User: The target is a Tat pathway signal sequence domain protein from Alphaproteobacteria.

Target sequence: MLTRLSPYSPLSFALALFASATSSQAQDAAADVMLELNRVDQIDTACRLTFMARNGLAEDIGSFALETVLIDAEGRVAQLTVFDFGALPAGTPRVRQFDLAELRCDTLGRVLINGVAECAGPVDCAERLRFETRTELELIG

Starting nanobody, numbered sequentially along its chain: QVQLVESGGGLVQPGRSLRLSCAASGYISSINAMAWYRQAPGKQRELVASILSSGGTVYADSVKGRFTISRDNGKNTVYLQMNSLKPEDTAVYYCNVQASGYWGQGTQVTVSS

Here is the predicted structure of the unmutated complex.
């Protein structure tokens, strides 16, 4: 036998849906080693490359050196060398200049970082390299 | 100002050894790598070996296992020990304070029977 006392309350789904979109996109880019090709100057018979290196990691890099390939405007390998930046203190930019003997700057098209000879810092410091250029030469790796 | 003087080149038969020396006079920054380059006639100058400020070394693939770069502790002298020399090693060898524009005059190495 049915007993009759039923206040029906319809389920009101007022989903107050505040999807907080967390914007956490930028943190990882601040933790890198940034290498900028800042200037290119013809100095007599040598081509001078000026780099700015910025260690954005929390720890010092005790030794930083890069295997570097100079690629000419026709896409041919012109020279392989090693650029030794020395130590890169955390948070302090360093400027280094490298003179490439018997090389005209106007024959270059690209600077290729072909490998990391040394990166004596956090275990993944070589994987955190980023490249920029303020010059007509590409800096790639 | 830095002057670089290479020595130890010469004419040798294949399979023999030579030791090149590079003496620098003047002050060299403690962060500068030193290197040997070579240039054969009609070829571009190529890196042979570098010794980094850390003491680490880098070699061209063509010389790995045959050539050894070394540096006196606290001295401005760099050596290149060249073993098992081949005709392909024939070139003028240049010493360089890497990244500075200081170069030696070169020393001729000729490997020929």
């Amino acid at each position: 036998m049915l007993t009759r006392l039923s206040p029906y309350s319809p389920l009101s789904f007022a989903l107050a849906l505040f999807a907080s979109a967390t914007s956490s996109q930028a943190q990882d880019a601040a933790a890198d080693v940034m290498l900028e090709l800042n200037r290119v100057d013809q100095i007599d018979t040598a081509c001078r490359l000026t780099f700015m290196a910025r260690n954005g990691l929390a720890e010092d890099i005790g030794s930083f050196a890069l295997e570097t390939v100079l690629i000419d405007a026709e896409g041919r390998v012109a020279q392989l060398t090693v650029f030794d930046f020395g130590a890169l203190p955390a948070g302090t930019p360093r400027v280094r200049q490298f003179d490439l003997a018997e090389l005209r700057c106007d024959t270059l098209g690209r600077v290729l970082i072909n490998g990391v000879a040394e990166c004596a810092g956090p275990v993944d410091c070589a994987e955190r390299l980023r490249f920029e250029t303020r010059t007509e030469l590409e800096l790639i790796g | 100002q830095v002057q670089l003087v290479e020595s130890g080149g010469g004419l040798v038969q294949p399979g023999r050894s030579l030791r090149l020396s590079c003496a620098a006079s003047g002050y060299i920054s403690s962060i500068n790598a030193m290197a040997w380059y070579r240039q054969a006639p009609g070829k571009q100058r190529e890196l042979v070996a570098s010794i980094l400020s850390s003491g680490g070394t880098v070699y061209a693939d063509s010389v790995k296992g045959r050539f050894t770069i070394s540096r006196d502790n606290g001295k401005n002298t760099v050596y290149l020990q060249m073993n098992s020399l081949k005709p392909e090693d024939t070139a003028v060898y240049y010493c360089n304070v890497q990244a500075s524009g200081y170069w030696g005059q070169g020393t001729q190495v000729t490997v020929s029977s």

Reply: All structures and outcomes here are computed predictions, and none is verified by measurement.

User: Is G56L likely to make the binder stickier toward the target?

Reply: No, likely unchanged. In CDR2, Gly56 only grazes the target's Glu118, while leucine rests against it. However, the binder's Leu52 loses contact with target Ala65 and Glu118, so gains and losses may cancel. The starting design remains the current lead.

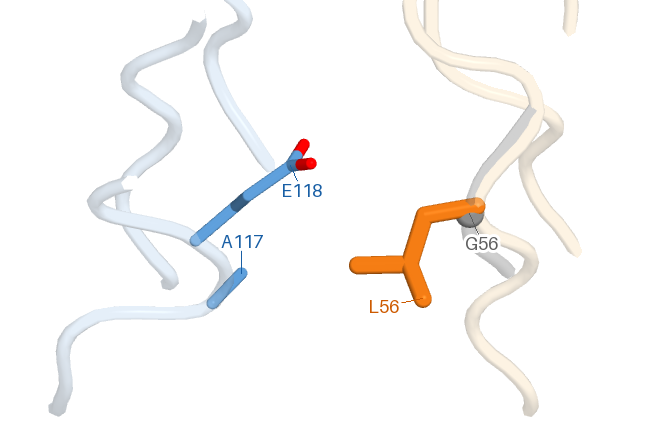
G56L near target Ala117 and Glu118, with the old side chain gray, the new one orange and target residues blue. Throughout, dashed lines are the polar contacts of just the one model drawn; the description keeps to bonds found in a majority of the models.

User: Is binding better after S53H, or not?

Reply: Not. It's predicted to be worse. Histidine keeps this CDR2 serine's hydrogen bonds to target Asp84 and adds contact with Ser63 and Gly86. The binder's framework Leu47 loses target Leu80, though, which may mean the larger ring disturbs the fit.

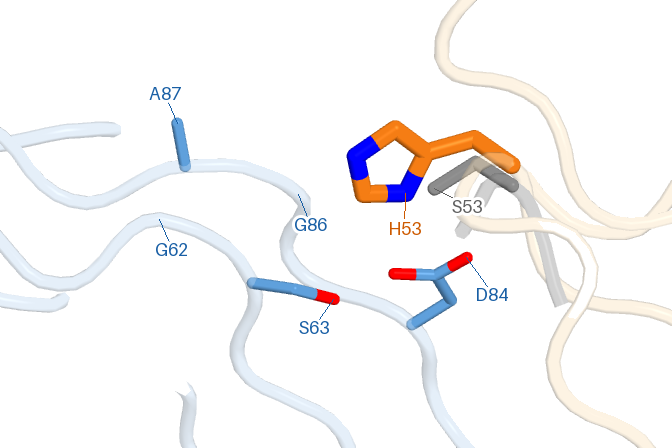
S53H near target Ser63, Asp84 and Gly86.

User: Gain, loss or no change from S54I?

Reply: A large predicted loss. Ser54 in CDR2 hydrogen-bonds to target Glu118, which isoleucine's side chain cannot do. This design has no reliable placement on the target, so that explanation is only an inference.

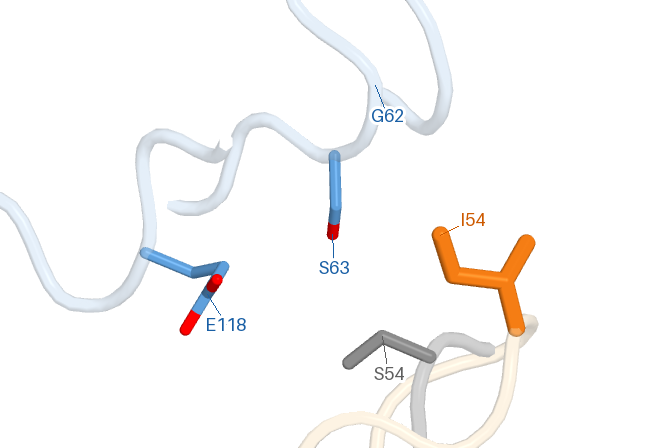
S54I near target Ser63 and Glu118.

User: How would L52V+S100L change the interaction with the target?

Reply: It would be expected to weaken it greatly. In CDR2, Leu52 lies against target Ala65, Asp84 and Glu118, and the shorter valine no longer reaches Glu118. In CDR3, Ser100 brushes target Asp99, while leucine finds no lasting partner. Either swap could be responsible.

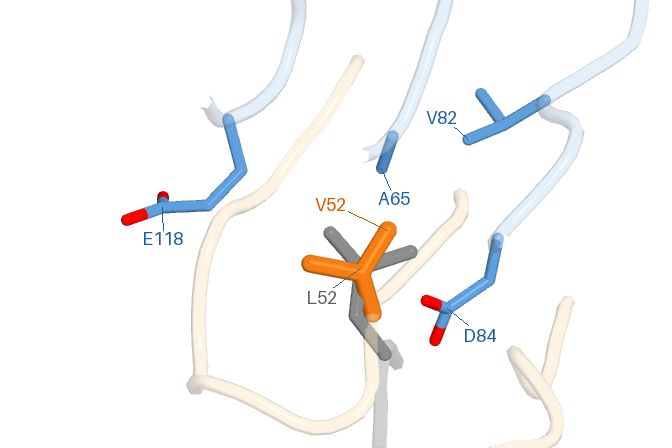
L52V near target Ala65, Asp84 and Glu118.

User: Is S54V+S100D likely to make the binder stickier?

Reply: No, it's predicted to be far less sticky. Val54 touches target Ser63 but gives up serine's hydrogen bond to Glu118. The binder's Asp100 makes no stable contact and may be repelled by target Asp99.

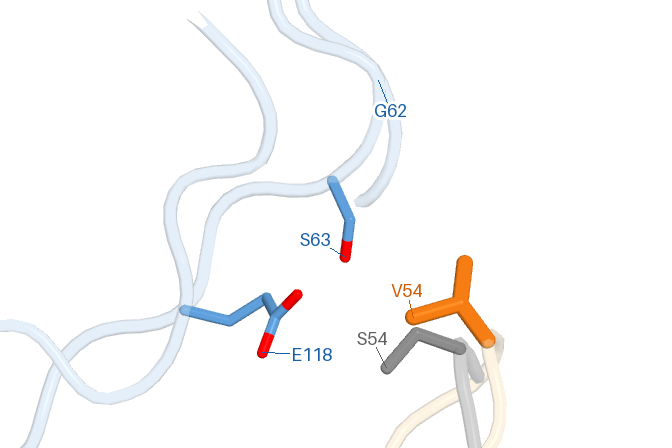
S54V near target Ser63 and Glu118.

User: Is binding better after L52Y+Q98L, or not?

Reply: Not. Modelled binding is worse. Tyr52 keeps target Glu118 but trades Ala65 and Asp84 for Val82 and Ala117. In CDR3, Gln98 hydrogen-bonds to target Thr81 and the Val82 backbone, whereas leucine hardly reaches either. Both changes could contribute.

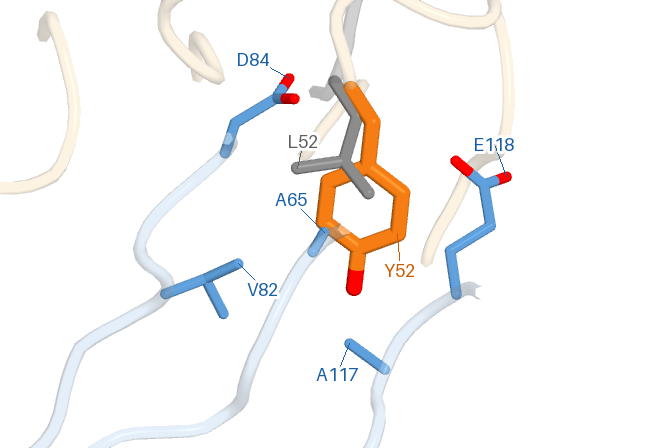
L52Y near target Val82, Ala117 and Glu118.

User: Gain, loss or no change from S54V alone?

Reply: A predicted loss. Valine again exchanges the hydrogen bond to target Glu118 for contact with Ser63, suggesting that serine's hydroxyl matters. The drop is smaller than with S54V+S100D, so the binder's Asp100 probably adds harm in that pair.

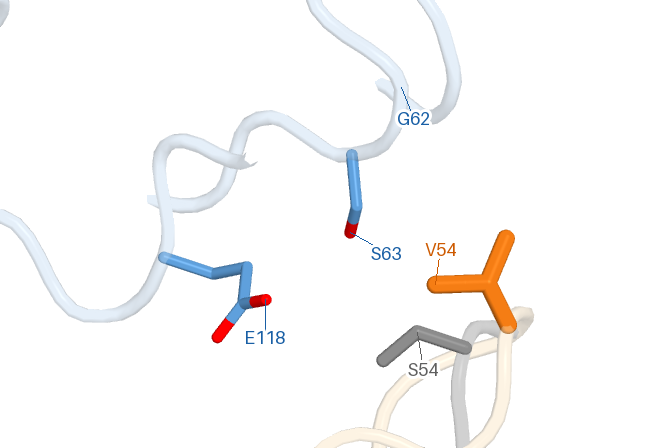
S54V near target Gly62, Ser63 and Glu118.

User: How would S54H+Q98L change the interaction?

Reply: It would weaken it sharply, by prediction. The swaps remove the side chains that hydrogen-bond to target Glu118, Thr81 and Val82. No dependable bound arrangement emerges, so there are no new contacts to interpret.

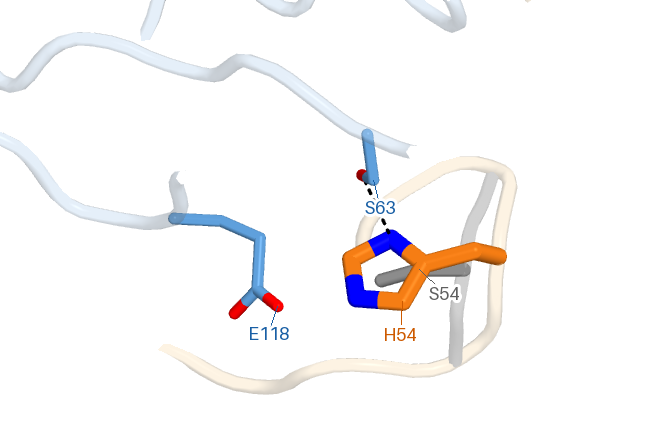
S54H near target Ser63 and Glu118.

User: Is I31H+A33K likely to make the binder stickier?

Reply: No, it's expected to be much less sticky. In CDR1, His31 keeps isoleucine's contact with target Arg96 and adds Phe85 and Gly86. Ala33 sits against target Asp84, but lysine only skims it despite the opposite charge. The binder shifts, perhaps because lysine is too long, though neither swap is tested alone.

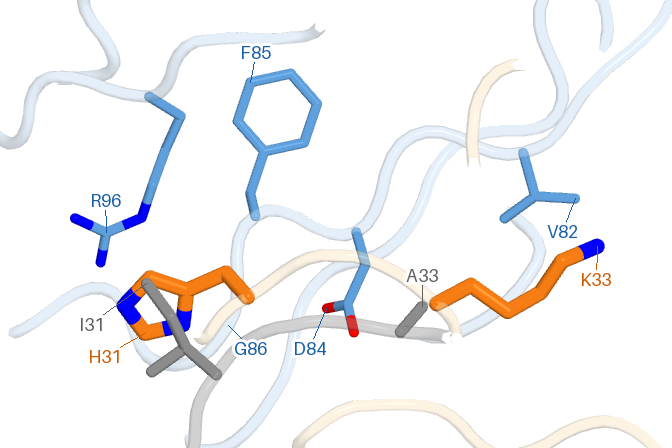
I31H+A33K near target Asp84, Phe85, Gly86 and Arg96.

User: Is binding better after A33N+S100G, or not?

Reply: Better, yes, as modelled. Asn33 keeps alanine's contact with target Asp84 and adds a hydrogen bond to the Val82 backbone, while the binder's Gln98 loses its own bond there. A short amide plausibly suits this strand's available backbone. Gly100, like serine, only brushes target Asp99. The credit can't be divided, and both swaps carry forward in the current lead.

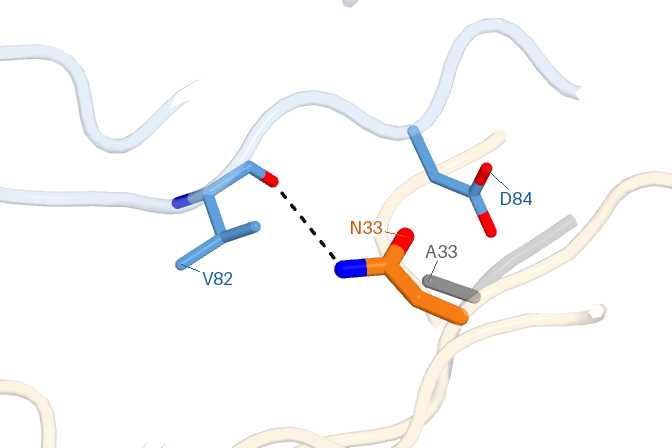
A33N near target Val82 and Asp84.

User: Gain, loss or no change from I31F+Q98N?

Reply: No real change is predicted. Phe31 leans on target Arg96 as isoleucine does. Asn98 keeps the hydrogen bond to target Thr81 and gains one to the Val82 backbone, but drops glutamine's contacts with Phe83 and the Asp99 backbone. The trade seems even, and the current lead stays.

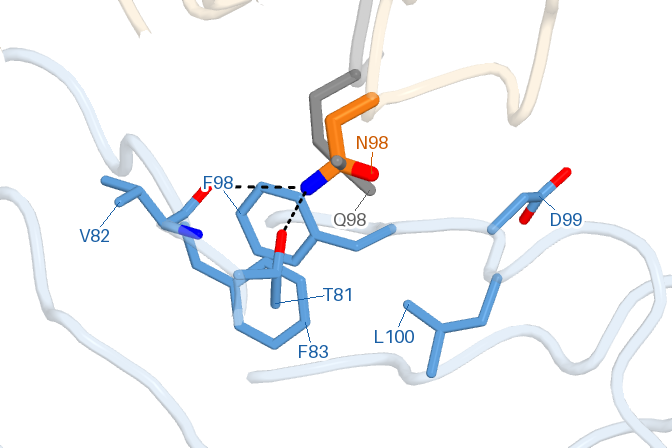
Q98N near target Thr81, Val82, Phe83 and Asp99.

User: How would L52E change the interaction?

Reply: It would be expected to weaken it severely. Leu52 sits against target Ala65, Asp84 and Glu118, so glutamate would put a negative charge beside two others. Repulsion is plausible, but the design's position is too uncertain to confirm it.

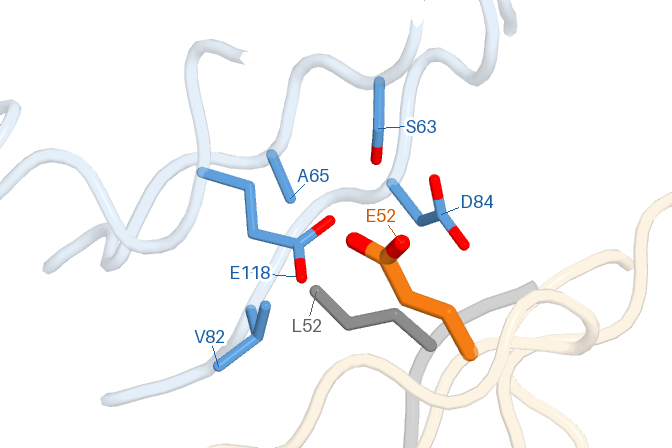
L52E laid onto the earlier design's pose, near target Ala65, Asp84 and Glu118.

User: Is Q98R likely to make the binder stickier?

Reply: Yes, it's predicted to be stickier. Arginine leaves glutamine's partners, target Thr81, Phe83 and Asp99, to hydrogen-bond with the Gln97 backbone and lie against Phe98. Its long, flat-tipped side chain may suit that aromatic neighbor.

More of CDR3 also engages. The binder's Ala99 meets target Phe83, and its Gly100 and Gly101 form backbone-to-backbone hydrogen bonds with target Ala101 and Asp99, respectively. This design becomes the current lead.

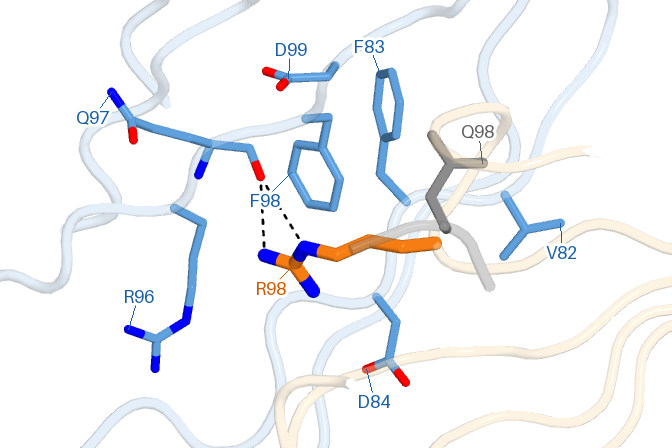
Q98R near target Phe83, Gln97, Phe98 and Asp99.

User: Is binding better after G56R+R98L, or not?

Reply: Not. Computed binding is worse. Arg56 adds a hydrogen bond to the target's Ala117 backbone and contacts Glu118, which the binder's Leu52 loses. Leu98 touches target Phe83 and Phe98 and pairs its backbone with Asp99, but lacks arginine's bond to Gln97. The bond from binder Gly100 to target Ala101 also goes, and these losses may outweigh the additions.

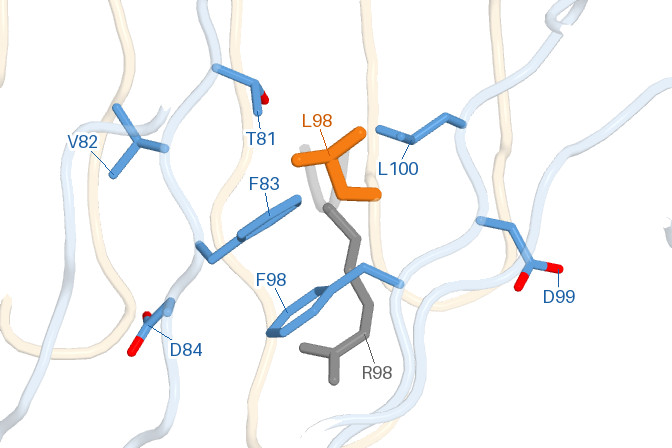
R98L near target Phe83, Phe98 and Asp99.

User: Gain, loss or no change from L52H+G56T?

Reply: A large loss is predicted. In the current lead, Leu52 rests on target Ala65 and Glu118, and Gly56 just grazes the latter. The replacements might crowd this patch, but without a trustworthy bound structure the cause stays open.

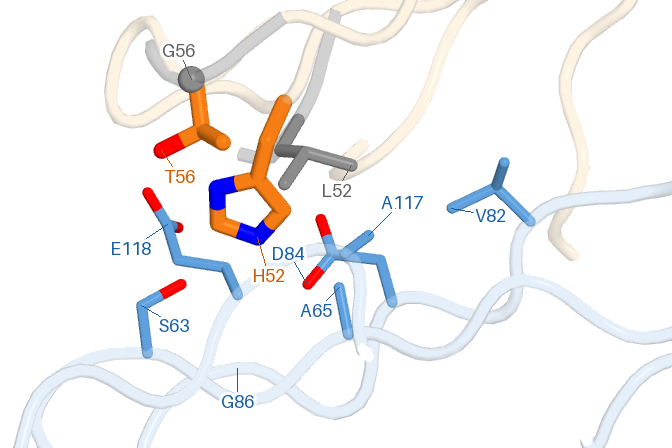
L52H+G56T laid onto the earlier design's pose, near target Ala65, Ala117 and Glu118.

User: How would V58K change the interaction?

Reply: It would weaken it greatly, as modelled. Val58 in CDR2 nestles against target Glu67 and Val82, while lysine holds no steady contact. The binder shifts, and its Asn33 and Tyr37 lose their hydrogen bonds to target Val82 and Thr81. A compact fit seems to matter more here than a possible charge pair.

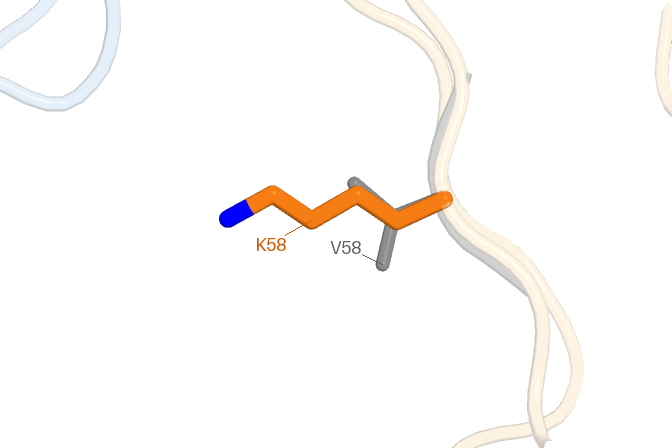
V58K, with the old binder laid onto the new pose.

User: Which design comes out best overall?

Reply: The one carrying A33N+Q98R+S100G, which has a confidently modelled interface and is predicted to bind better than the start.

Its sequence: QVQLVESGGGLVQPGRSLRLSCAASGYISSINNMAWYRQAPGKQRELVASILSSGGTVYADSVKGRFTISRDNGKNTVYLQMNSLKPEDTAVYYCNVRAGGYWGQGTQVTVSS

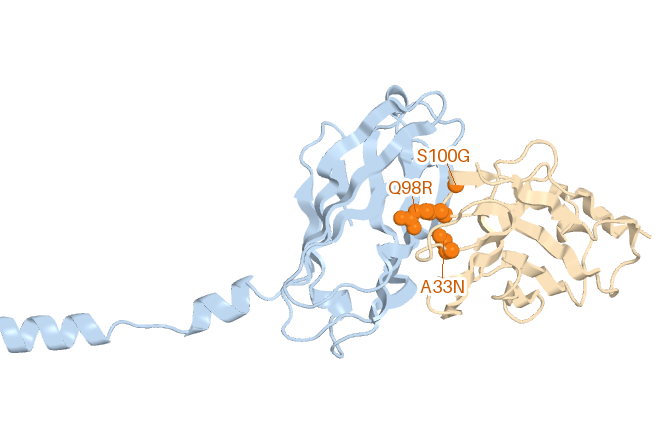
The whole final complex, with the target pale blue, the binder pale orange and side chains that differ from the start as orange spheres.

User: What does this target want from a binder?

Reply: The predictions favor hydrogen bonds to the backbone of the target's strands. The binder's Asn33, introduced together with Gly100, reaches target Val82. Arginine at binder position 98 reaches target Gln97 and Phe98, with the following CDR3 glycines pairing backbone to backbone. Framework Tyr37 and Leu47 support the interface around target Leu80 and Thr81.

In CDR2, they favor small hydroxyl side chains at 53 and 54, facing target Asp84 and Glu118, and nonpolar leucine at 52 and valine at 58. Binder positions 31 and 56 appear to tolerate phenylalanine and leucine, respectively, without evident benefit.

They argue against bulkier replacements for those serines, glutamate at 52, lysine at 58 and probably aspartate at 100. Every design that replaces Leu52, or has lysine at 33 or leucine at 98, also fares worse, though mostly with a second swap present. Extra contacts or an opposite charge are not expected to help when they cost the existing fit.